# Fitting antibody loops to a thioredoxin surface

A site that mixes oily side chains, charged groups and exposed backbone poses a chemical problem: a binder must cover the nonpolar parts without leaving buried polar groups unpaired. Here the site lay on thioredoxin from an unclassified Agarivorans, and the binder was an antibody Fv. All structures and outcomes were computed predictions rather than measurements, and real binding may differ.

Target sequence: MSESLIVICPSCNAGNRLPQSRIGEQAKCGKCSEALFKGEPIDTDEAGFARHIGGELLVIVDFWAPWCGPCKSMAPAYEQVGKQFAHQAQFLKVNTEEQQALAQRYQIRSIPTLMCFKSGKLLGQQAGALPAQAMQQWIEQFV

Starting design: VH: QVQLQQSGAELMKPGASVKISCKATGYDFKYSVTAWVKQRPGHGLEWIGEIIPFLGIINYNEKFKGKATFTADTSSNTAYMQLSSLTSEDSAVYYCARRRLSRPGLDYWGQGTTLTVSS VL: DIQMTQTTSSLSASLGDRVTISCRASQDIEGYLNWYQQKPDGTVKLLIYYASSLQSGVPSRFSGSGSGTDYSLTISNLEQEDIATYFCQQEYNLPETFGGGTKLEIK

Predicted structure:
């Protein structure tokens, strides 16, 4: 593939142009030298969220909270599915205790809630905890 | 253990306003959802809306926008619904009910508050 | 708004019977369907959430089933305390909406 994409660094939010074949591989940010693909979901805040959803990759977001049992029970599945889609999407986590403005903006009324973005546009959302297989099926409709 | 205690019955005249309270005990009110439901004889149950204090979110059924106003006081674990510009159509039993943020279902309900609007 | 229809408004049965109450949604609600019991004194309790999950403290003679647009509440081995009105409710889209209710009486 000769096409390239802008990938947002999870550590410093800098944009990095990569060929499609490098997505999900061992690449480093040109600005801060940290890994672009860390193999796990990225904890983010409002600024990082805005930067990432505006990038060219598909972005999956888990809205969660530390006191939420079902959120914590889903976390292993979210990590597992994140690895399965590492070449196609970035996976974010938004802690609603810390990011109440984001939860309000996106009208979160239950947790966990998954959302899918591309190029700043919300493509879909799914309320409630999902096992890995259901989560994979849900994401596949957007890839 | 979980309980929602509502304020008592109200008799009101058309055009007035009324405020119904719903005091929560036995659970973490701030991190739960409180919903309000209207029941008139012959009209079943109508969801008025919900308040989510943790997130600062209020969702109204469009039918009740301008009629109902929700507030919450997390220091007293009490939700409030104000109904304005009362008419005979507002005569009903009103319930508050809890939903957990992480699970469907209104799993605990208040005892209901009867509102009668008559001239 | 998603309309919830319970075509049976009242139902008479004998103690020990198995009864089934139906609920239909005007669109696919993906299992976000709850069942409530309202006693004659006005007391409301959640029986079933998410189509088939039994609420804590509810007797196992209550069960829920269904998917898509069609859902059912089944009460096996009917008891005197089951005299009530039963409502379904969708929680898939706002506004949440209830069925019209099915009043259960015992002969």
């Amino acid at each position: 593939m000769s096409e390239s994409l802008i990938v947002i660094c999870p550590s410093c939010n800098a944009g990095n142009r990569l060929p499609q074949s490098r997505i999900g591989e061992q690449a480093k940010c040109g600005k801060c030298s940290e890994a672009l693909f860390k193999g796990e979901p990225i904890d983010t805040d409002e600024a990082g969220f805005a930067r990432h959803i505006g990038g060219e990759l598909l972005v999956i977001v888990d809205f969660w909270a530390p006191w939420c049992g079902p959120c914590k029970s889903m976390a292993p599945a979210y990590e597992q599915v994140g690895k399965q889609f590492a070449h196609q999407a970035q996976f974010l986590k938004v802690n609603t205790e810390e990011q109440q403005a984001l939860a309000q903006r996106y009208q979160i009324r239950s947790i966990p809630t998954l959302m899918c973005f591309k190029s700043g546009k919300l493509l879909g959302q799914q309320a409630g905890a999902l096992p890995a297989q259901a989560m994979q099926q849900w994401i596949e409709q957007f890839v | 253990q979980v309980q929602l205690q509502q304020s008592g019955a109200e008799l009101m005249k058309p055009g007035a306003s009324v405020k119904i309270s719903c005091k929560a005990t036995g659970y973490d009110f701030k991190y739960s959802v409180t919903a309000w439901v209207k029941q008139r004889p012959g009209h079943g149950l109508e969801w008025i809306g919900e308040i989510i204090p943790f997130l600062g979110i209020i969702n109204y059924n469009e039918k009740f926008k301008g009629k109902a106003t929700f507030t919450a006081d997390t220091s007293s674990n009490t939700a409030y619904m104000q109904l304005s510009s009362l008419t005979s159509e507002d005569s009903a039993v009103y319930y508050c009910a809890r939903r957990r943020l992480s699970r469907p279902g209104l799993d605990y309900w208040g005892q209901g508050t009867t509102l009668t609007v008559s001239s | 708004d998603i309309q919830m229809t319970q075509t049976t408004s009242s139902l008479s049965a004998s103690l020990g019977d198995r009864v089934t109450i139906s609920c239909r949604a005007s669109q696919d609600i993906e299992g976000y369907l709850n069942w409530y019991q309202q006693k004659p004194d006005g007391t409301v309790k959640l029986l079933i959430y998410y189509a088939s999950s039994l609420q804590s403290g509810v007797p196992s003679r209550f069960s829920g089933s269904g998917s898509g647009t069609d859902y059912s509440l089944t009460i096996s081995n009917l008891e005197q305390e089951d005299i009530a009105t039963y409502f379904c409710q969708q929680e898939y889209n706002l506004p949440e909406t209830f069925g019209g209710g099915t009043k259960l009486e015992i002969k």

Residues are numbered sequentially along each chain, not by an antibody scheme.

## Heavy-chain CDR-H2

Trial 1 swapped heavy-chain Glu50→Ile, and predicted binding was far weaker. The glutamate had formed a salt bridge with target Arg109, whereas the isoleucine variant could not be placed reliably on the target. Removing a countercharge beside a partly covered arginine was probably costly. The starting sequence remained the working design.

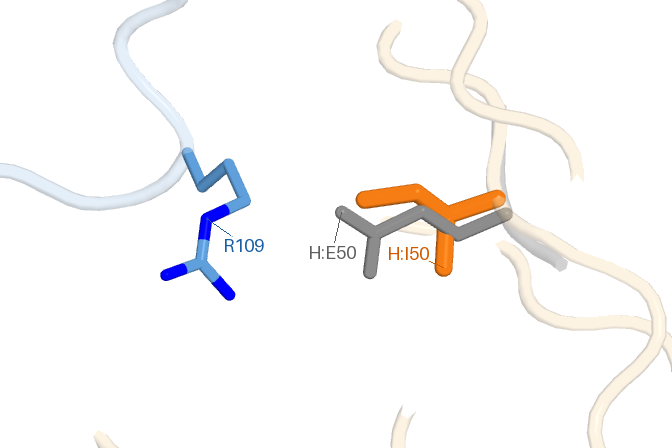
Heavy-chain Glu50→Ile, with the old side chain in gray, the new one in orange and target Arg109 in blue. Dashes in these pictures mark polar contacts in a single prediction; the text goes by what most predictions agree on, which may be fewer bonds.

In trial 2, heavy-chain Phe54→Pro lowered predicted affinity sharply and was dropped. Phenylalanine had rested against target Trp67, Thr96 and Glu97, while its backbone hydrogen-bonded to target Gln100. No dependable complex emerged with proline, which restricts the backbone and lacks an amide hydrogen, so it may have distorted the loop.

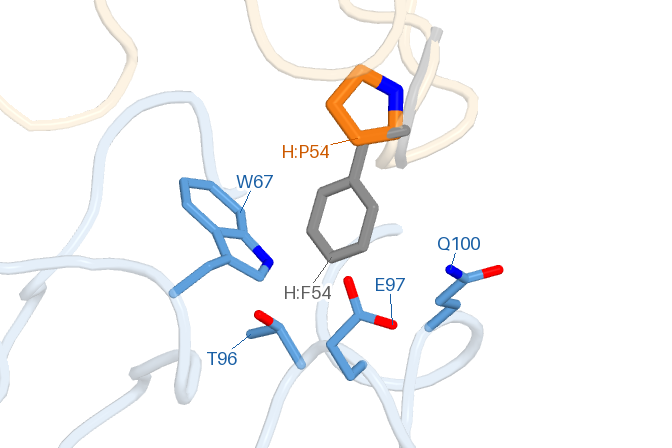
Heavy-chain Phe54→Pro, overlaid on the earlier design's pose, with target Trp67, Thr96, Glu97 and Gln100.

Heavy-chain Leu55→Phe, in trial 3, strengthened predicted binding. Leucine had touched target Ala103 and Ile108; phenylalanine kept both and reached target Thr96, suggesting that the larger ring filled this mostly nonpolar patch better. Next door, heavy-chain Phe54 traded its backbone hydrogen bond to target Gln100 for packing against that residue. The swap entered the working design.

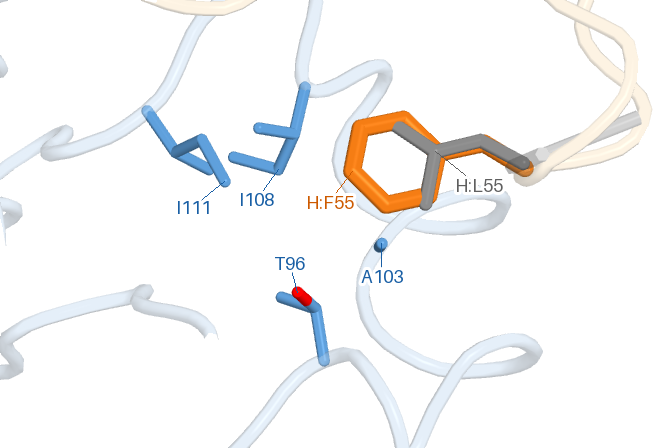
Heavy-chain Leu55→Phe with target Thr96, Ala103, Ile108 and Ile111.

## Light-chain CDR-L1 and heavy-chain CDR-H3

Trial 4 introduced light-chain Glu30→Asn, leaving predicted affinity about the same. The glutamate had no consistent partner on the target, and asparagine only grazed target Gln126. Charge seemed to matter little at this edge of the interface, and the swap was not kept.

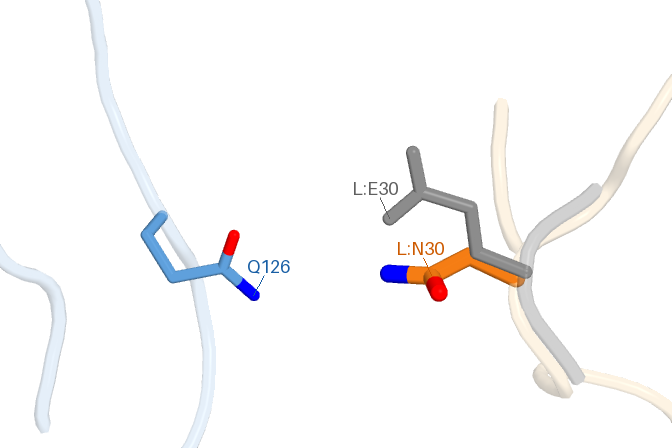
Light-chain Glu30→Asn with target Gln126.

With heavy-chain Pro104→Gln in trial 5, predicted binding became much weaker, so proline stayed. Neither residue made lasting contact with the target, and contacts therefore did not explain the loss. One possibility is that the rigid proline held CDR-H3 in a shape that its neighbours needed.

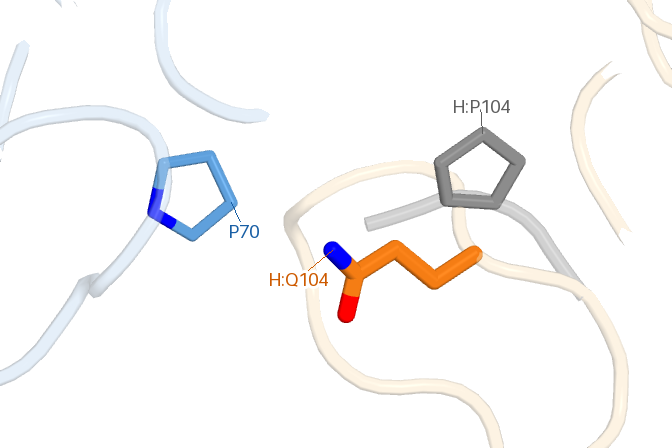
Heavy-chain Pro104→Gln, with the old binder overlaid on the new pose and target Pro70 shown.

Trial 6 tested heavy-chain Ser102→Ile and gave far lower predicted affinity. The small serine had sat against target Pro70, but the isoleucine variant had no trustworthy docked arrangement. A bulky, branched side chain may have been too much for this close approach. Serine was retained.

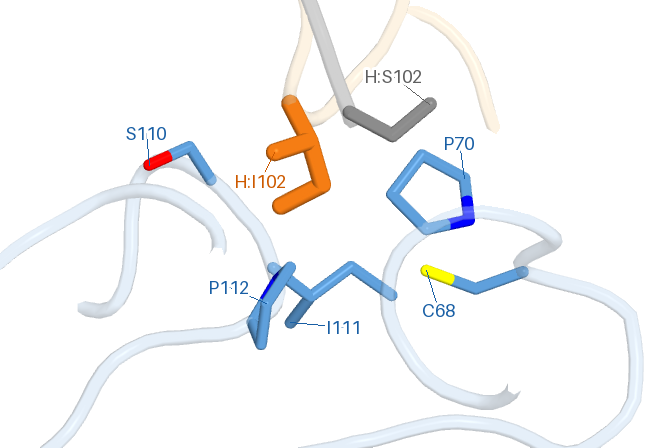
Heavy-chain Ser102→Ile, overlaid on the earlier design's pose, with target Cys68, Pro70, Ser110, Ile111 and Pro112.

In trial 7, light-chain Tyr32→Lys raised predicted affinity and was carried forward. Both side chains hydrogen-bonded to the backbone of target Ala127, in a strand, so the gain came without a new partner for this position. Lysine's flexible, positively charged tip may have suited a backbone carbonyl better than the tyrosine hydroxyl did.

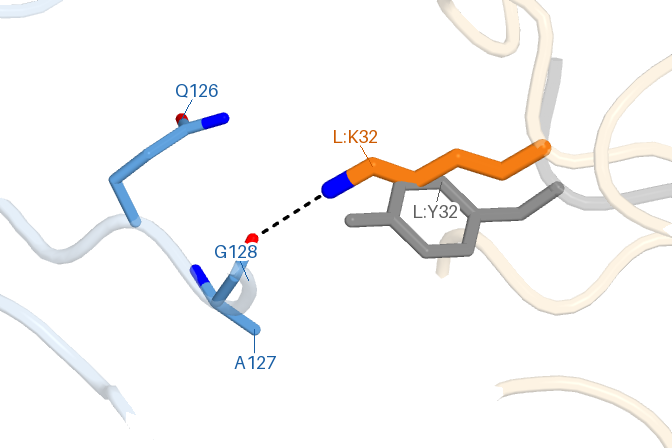
Light-chain Tyr32→Lys with target Gln126, Ala127 and Gly128.

Trial 8 repeated light-chain Glu30→Asn in the updated working design, and predicted binding was essentially unchanged. This time both residues brushed target Gln126, with no apparent advantage to either. Glutamate again stayed.

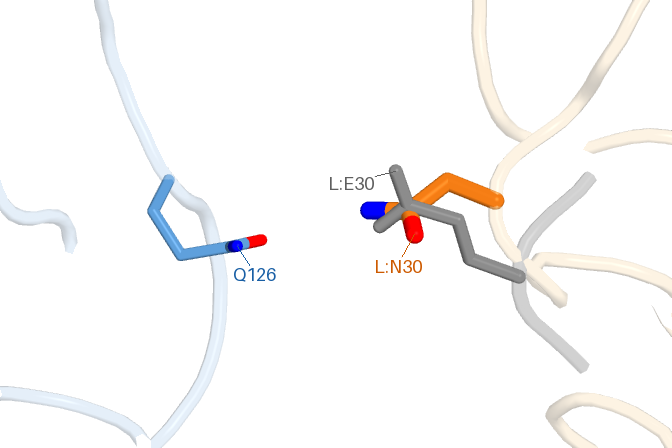
Light-chain Glu30→Asn beside target Gln126.

## The heavy-chain loops around target Trp67 and Ile108

Heavy-chain Leu101→Ala, in trial 9, weakened predicted binding and was set aside. Alanine preserved this CDR-H3 position's contact with target Trp67 and its backbone-to-backbone hydrogen bond with target Ile111, but lost leucine's packing against target Ser110. Elsewhere, light-chain Lys32 lost its hydrogen bond to target Ala127. The longer side chain probably filled space and helped seat the Fv as a whole.

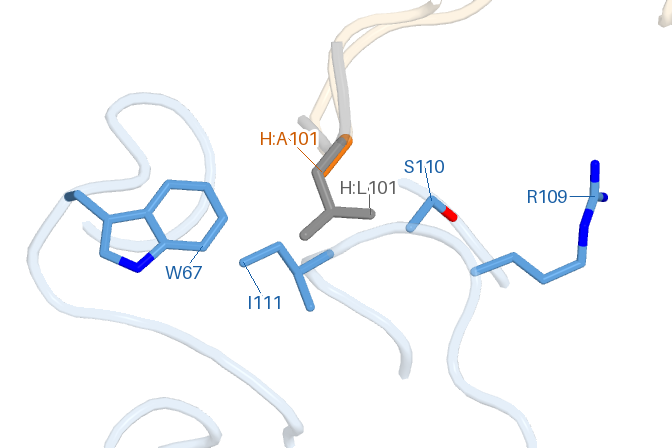
Heavy-chain Leu101→Ala with target Trp67, Arg109, Ser110 and Ile111.

Trial 10 made the swap heavy-chain Phe54→Leu, and predicted affinity was higher. The ring had lain against target Trp67, Thr96, Glu97 and Gln100, whereas leucine retained only Gln100. Those contacts did not account for the gain, although a smaller side chain might have let CDR-H2 settle more comfortably without proline's backbone constraint. Leucine joined the working design.

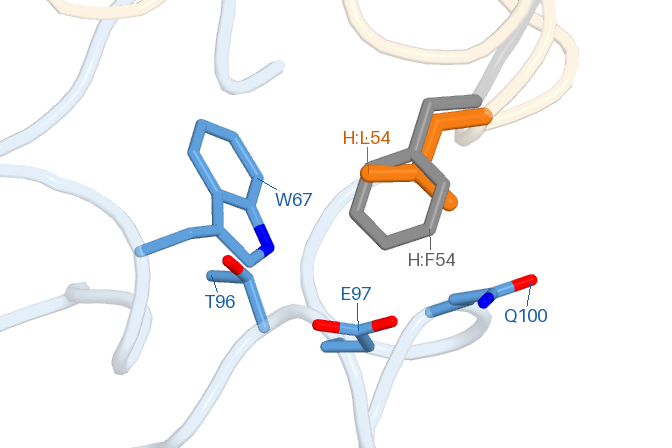
Heavy-chain Phe54→Leu with target Trp67, Thr96, Glu97 and Gln100.

After heavy-chain Phe55→Lys in trial 11, predicted binding was far weaker. Phenylalanine by then covered target Thr96, Gln100, Ala103 and Ile108; with lysine, the binder's placement became uncertain. Leucine and phenylalanine had both been accommodated here, so the likely penalty was stripping water from a charge on a largely nonpolar patch. The ring was kept.

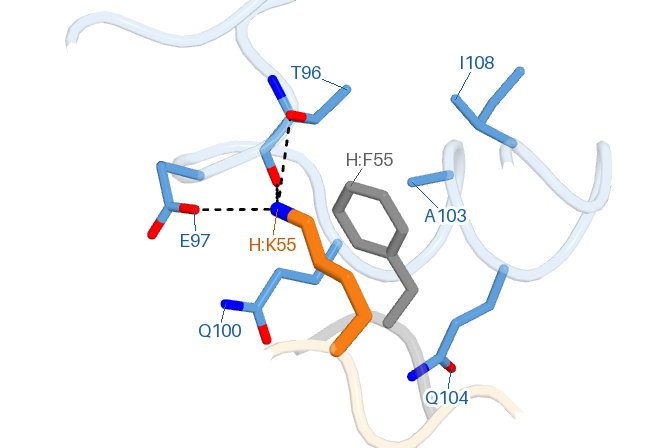
Heavy-chain Phe55→Lys with target Thr96, Glu97, Gln100, Ala103, Gln104 and Ile108.

Trial 12, heavy-chain Leu101→Arg, gave much lower predicted affinity and was discarded. Leucine had leaned on target Trp67 while its backbone paired with that of target Ile111. Arginine yielded no convincing complex, perhaps because it was too long for the space or brought positive charge near target Arg109.

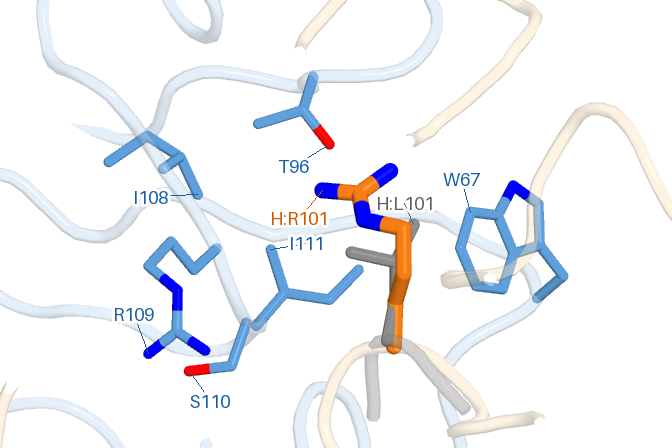
Heavy-chain Leu101→Arg, overlaid on the earlier design's pose, with target Trp67, Thr96, Ile108, Arg109, Ser110 and Ile111.

## The target backbone at Ala127 and Ile111

In trial 13, light-chain Lys32→Arg made no appreciable difference to predicted binding. Arginine maintained the hydrogen bond to the backbone of target Ala127, consistent with either long, positive donor serving there. The working design kept lysine.

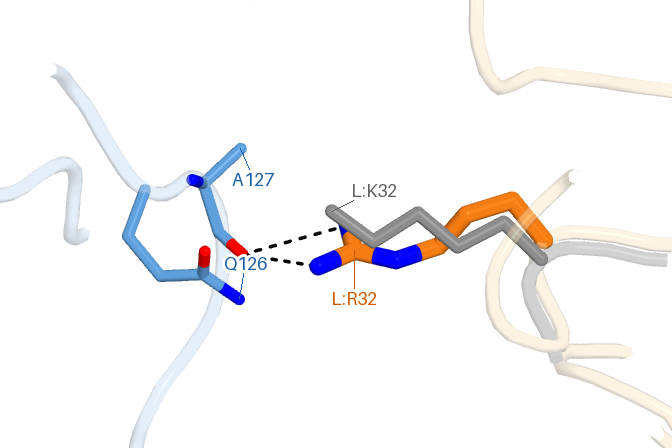
Light-chain Lys32→Arg with target Gln126 and Ala127.

Trial 14 brought heavy-chain Leu101→His, for which predicted affinity was far lower. Leucine's packing against target Trp67 and backbone bond with target Ile111 gave way to a complex too uncertain to interpret. Taken with alanine and arginine, the rigid, polar histidine suggested that this position needed both nonpolar character and a suitable size. Leucine stayed.

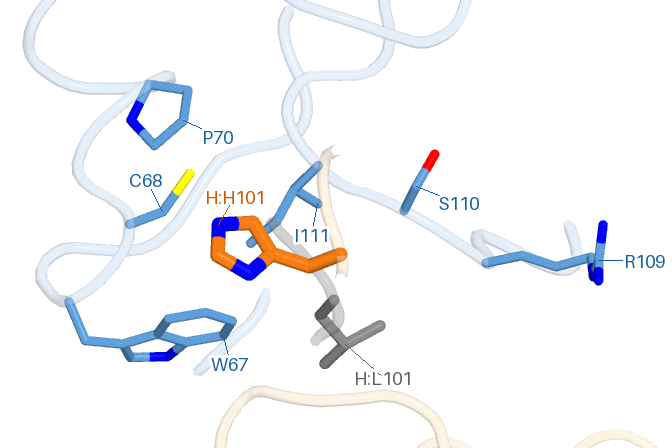
Heavy-chain Leu101→His with target Trp67, Cys68, Pro70, Arg109, Ser110 and Ile111.

## The whole interface

The best design overall emerged from trial 10 and combined heavy-chain Leu55→Phe, light-chain Tyr32→Lys and heavy-chain Phe54→Leu. Its predicted binding was far stronger than that of the starting design, and its interface was modelled with confidence.

Final design: VH: QVQLQQSGAELMKPGASVKISCKATGYDFKYSVTAWVKQRPGHGLEWIGEIIPLFGIINYNEKFKGKATFTADTSSNTAYMQLSSLTSEDSAVYYCARRRLSRPGLDYWGQGTTLTVSS VL: DIQMTQTTSSLSASLGDRVTISCRASQDIEGKLNWYQQKPDGTVKLLIYYASSLQSGVPSRFSGSGSGTDYSLTISNLEQEDIATYFCQQEYNLPETFGGGTKLEIK

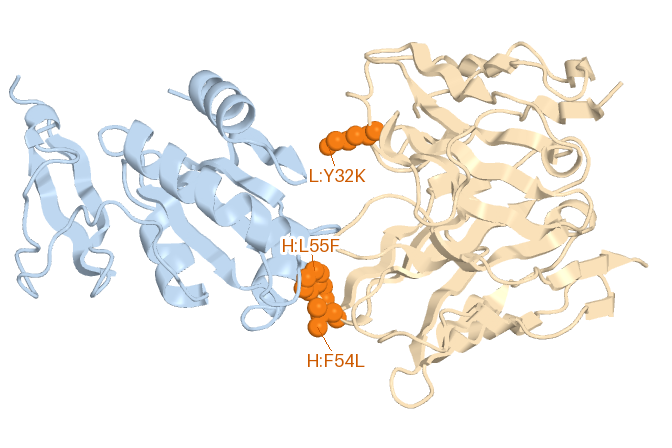
The final complex, with the target in pale blue, the binder in pale orange and the side chains that differ from the start as orange spheres.

The predictions favored nonpolar side chains matched to their spaces: phenylalanine at heavy-chain position 55 over target Ala103 and Ile108, leucine at heavy-chain 101 against target Trp67, and leucine at heavy-chain 54 beside target Gln100. They also favored acidic heavy-chain Glu50 next to target Arg109, which formed a further salt bridge with the untested light-chain Glu96. At light-chain 32, lysine or arginine suited the backbone of target Ala127, while light-chain 30 accepted glutamate and asparagine alike.

On the heavy chain, the predictions argued against trading the acid at 50 for a nonpolar residue, placing proline at 54 or positive charge at 55, and making 101 tiny, polar or charged. They also favored keeping small heavy-chain Ser102 and rigid heavy-chain Pro104, the latter despite its lack of any steady contact with the target.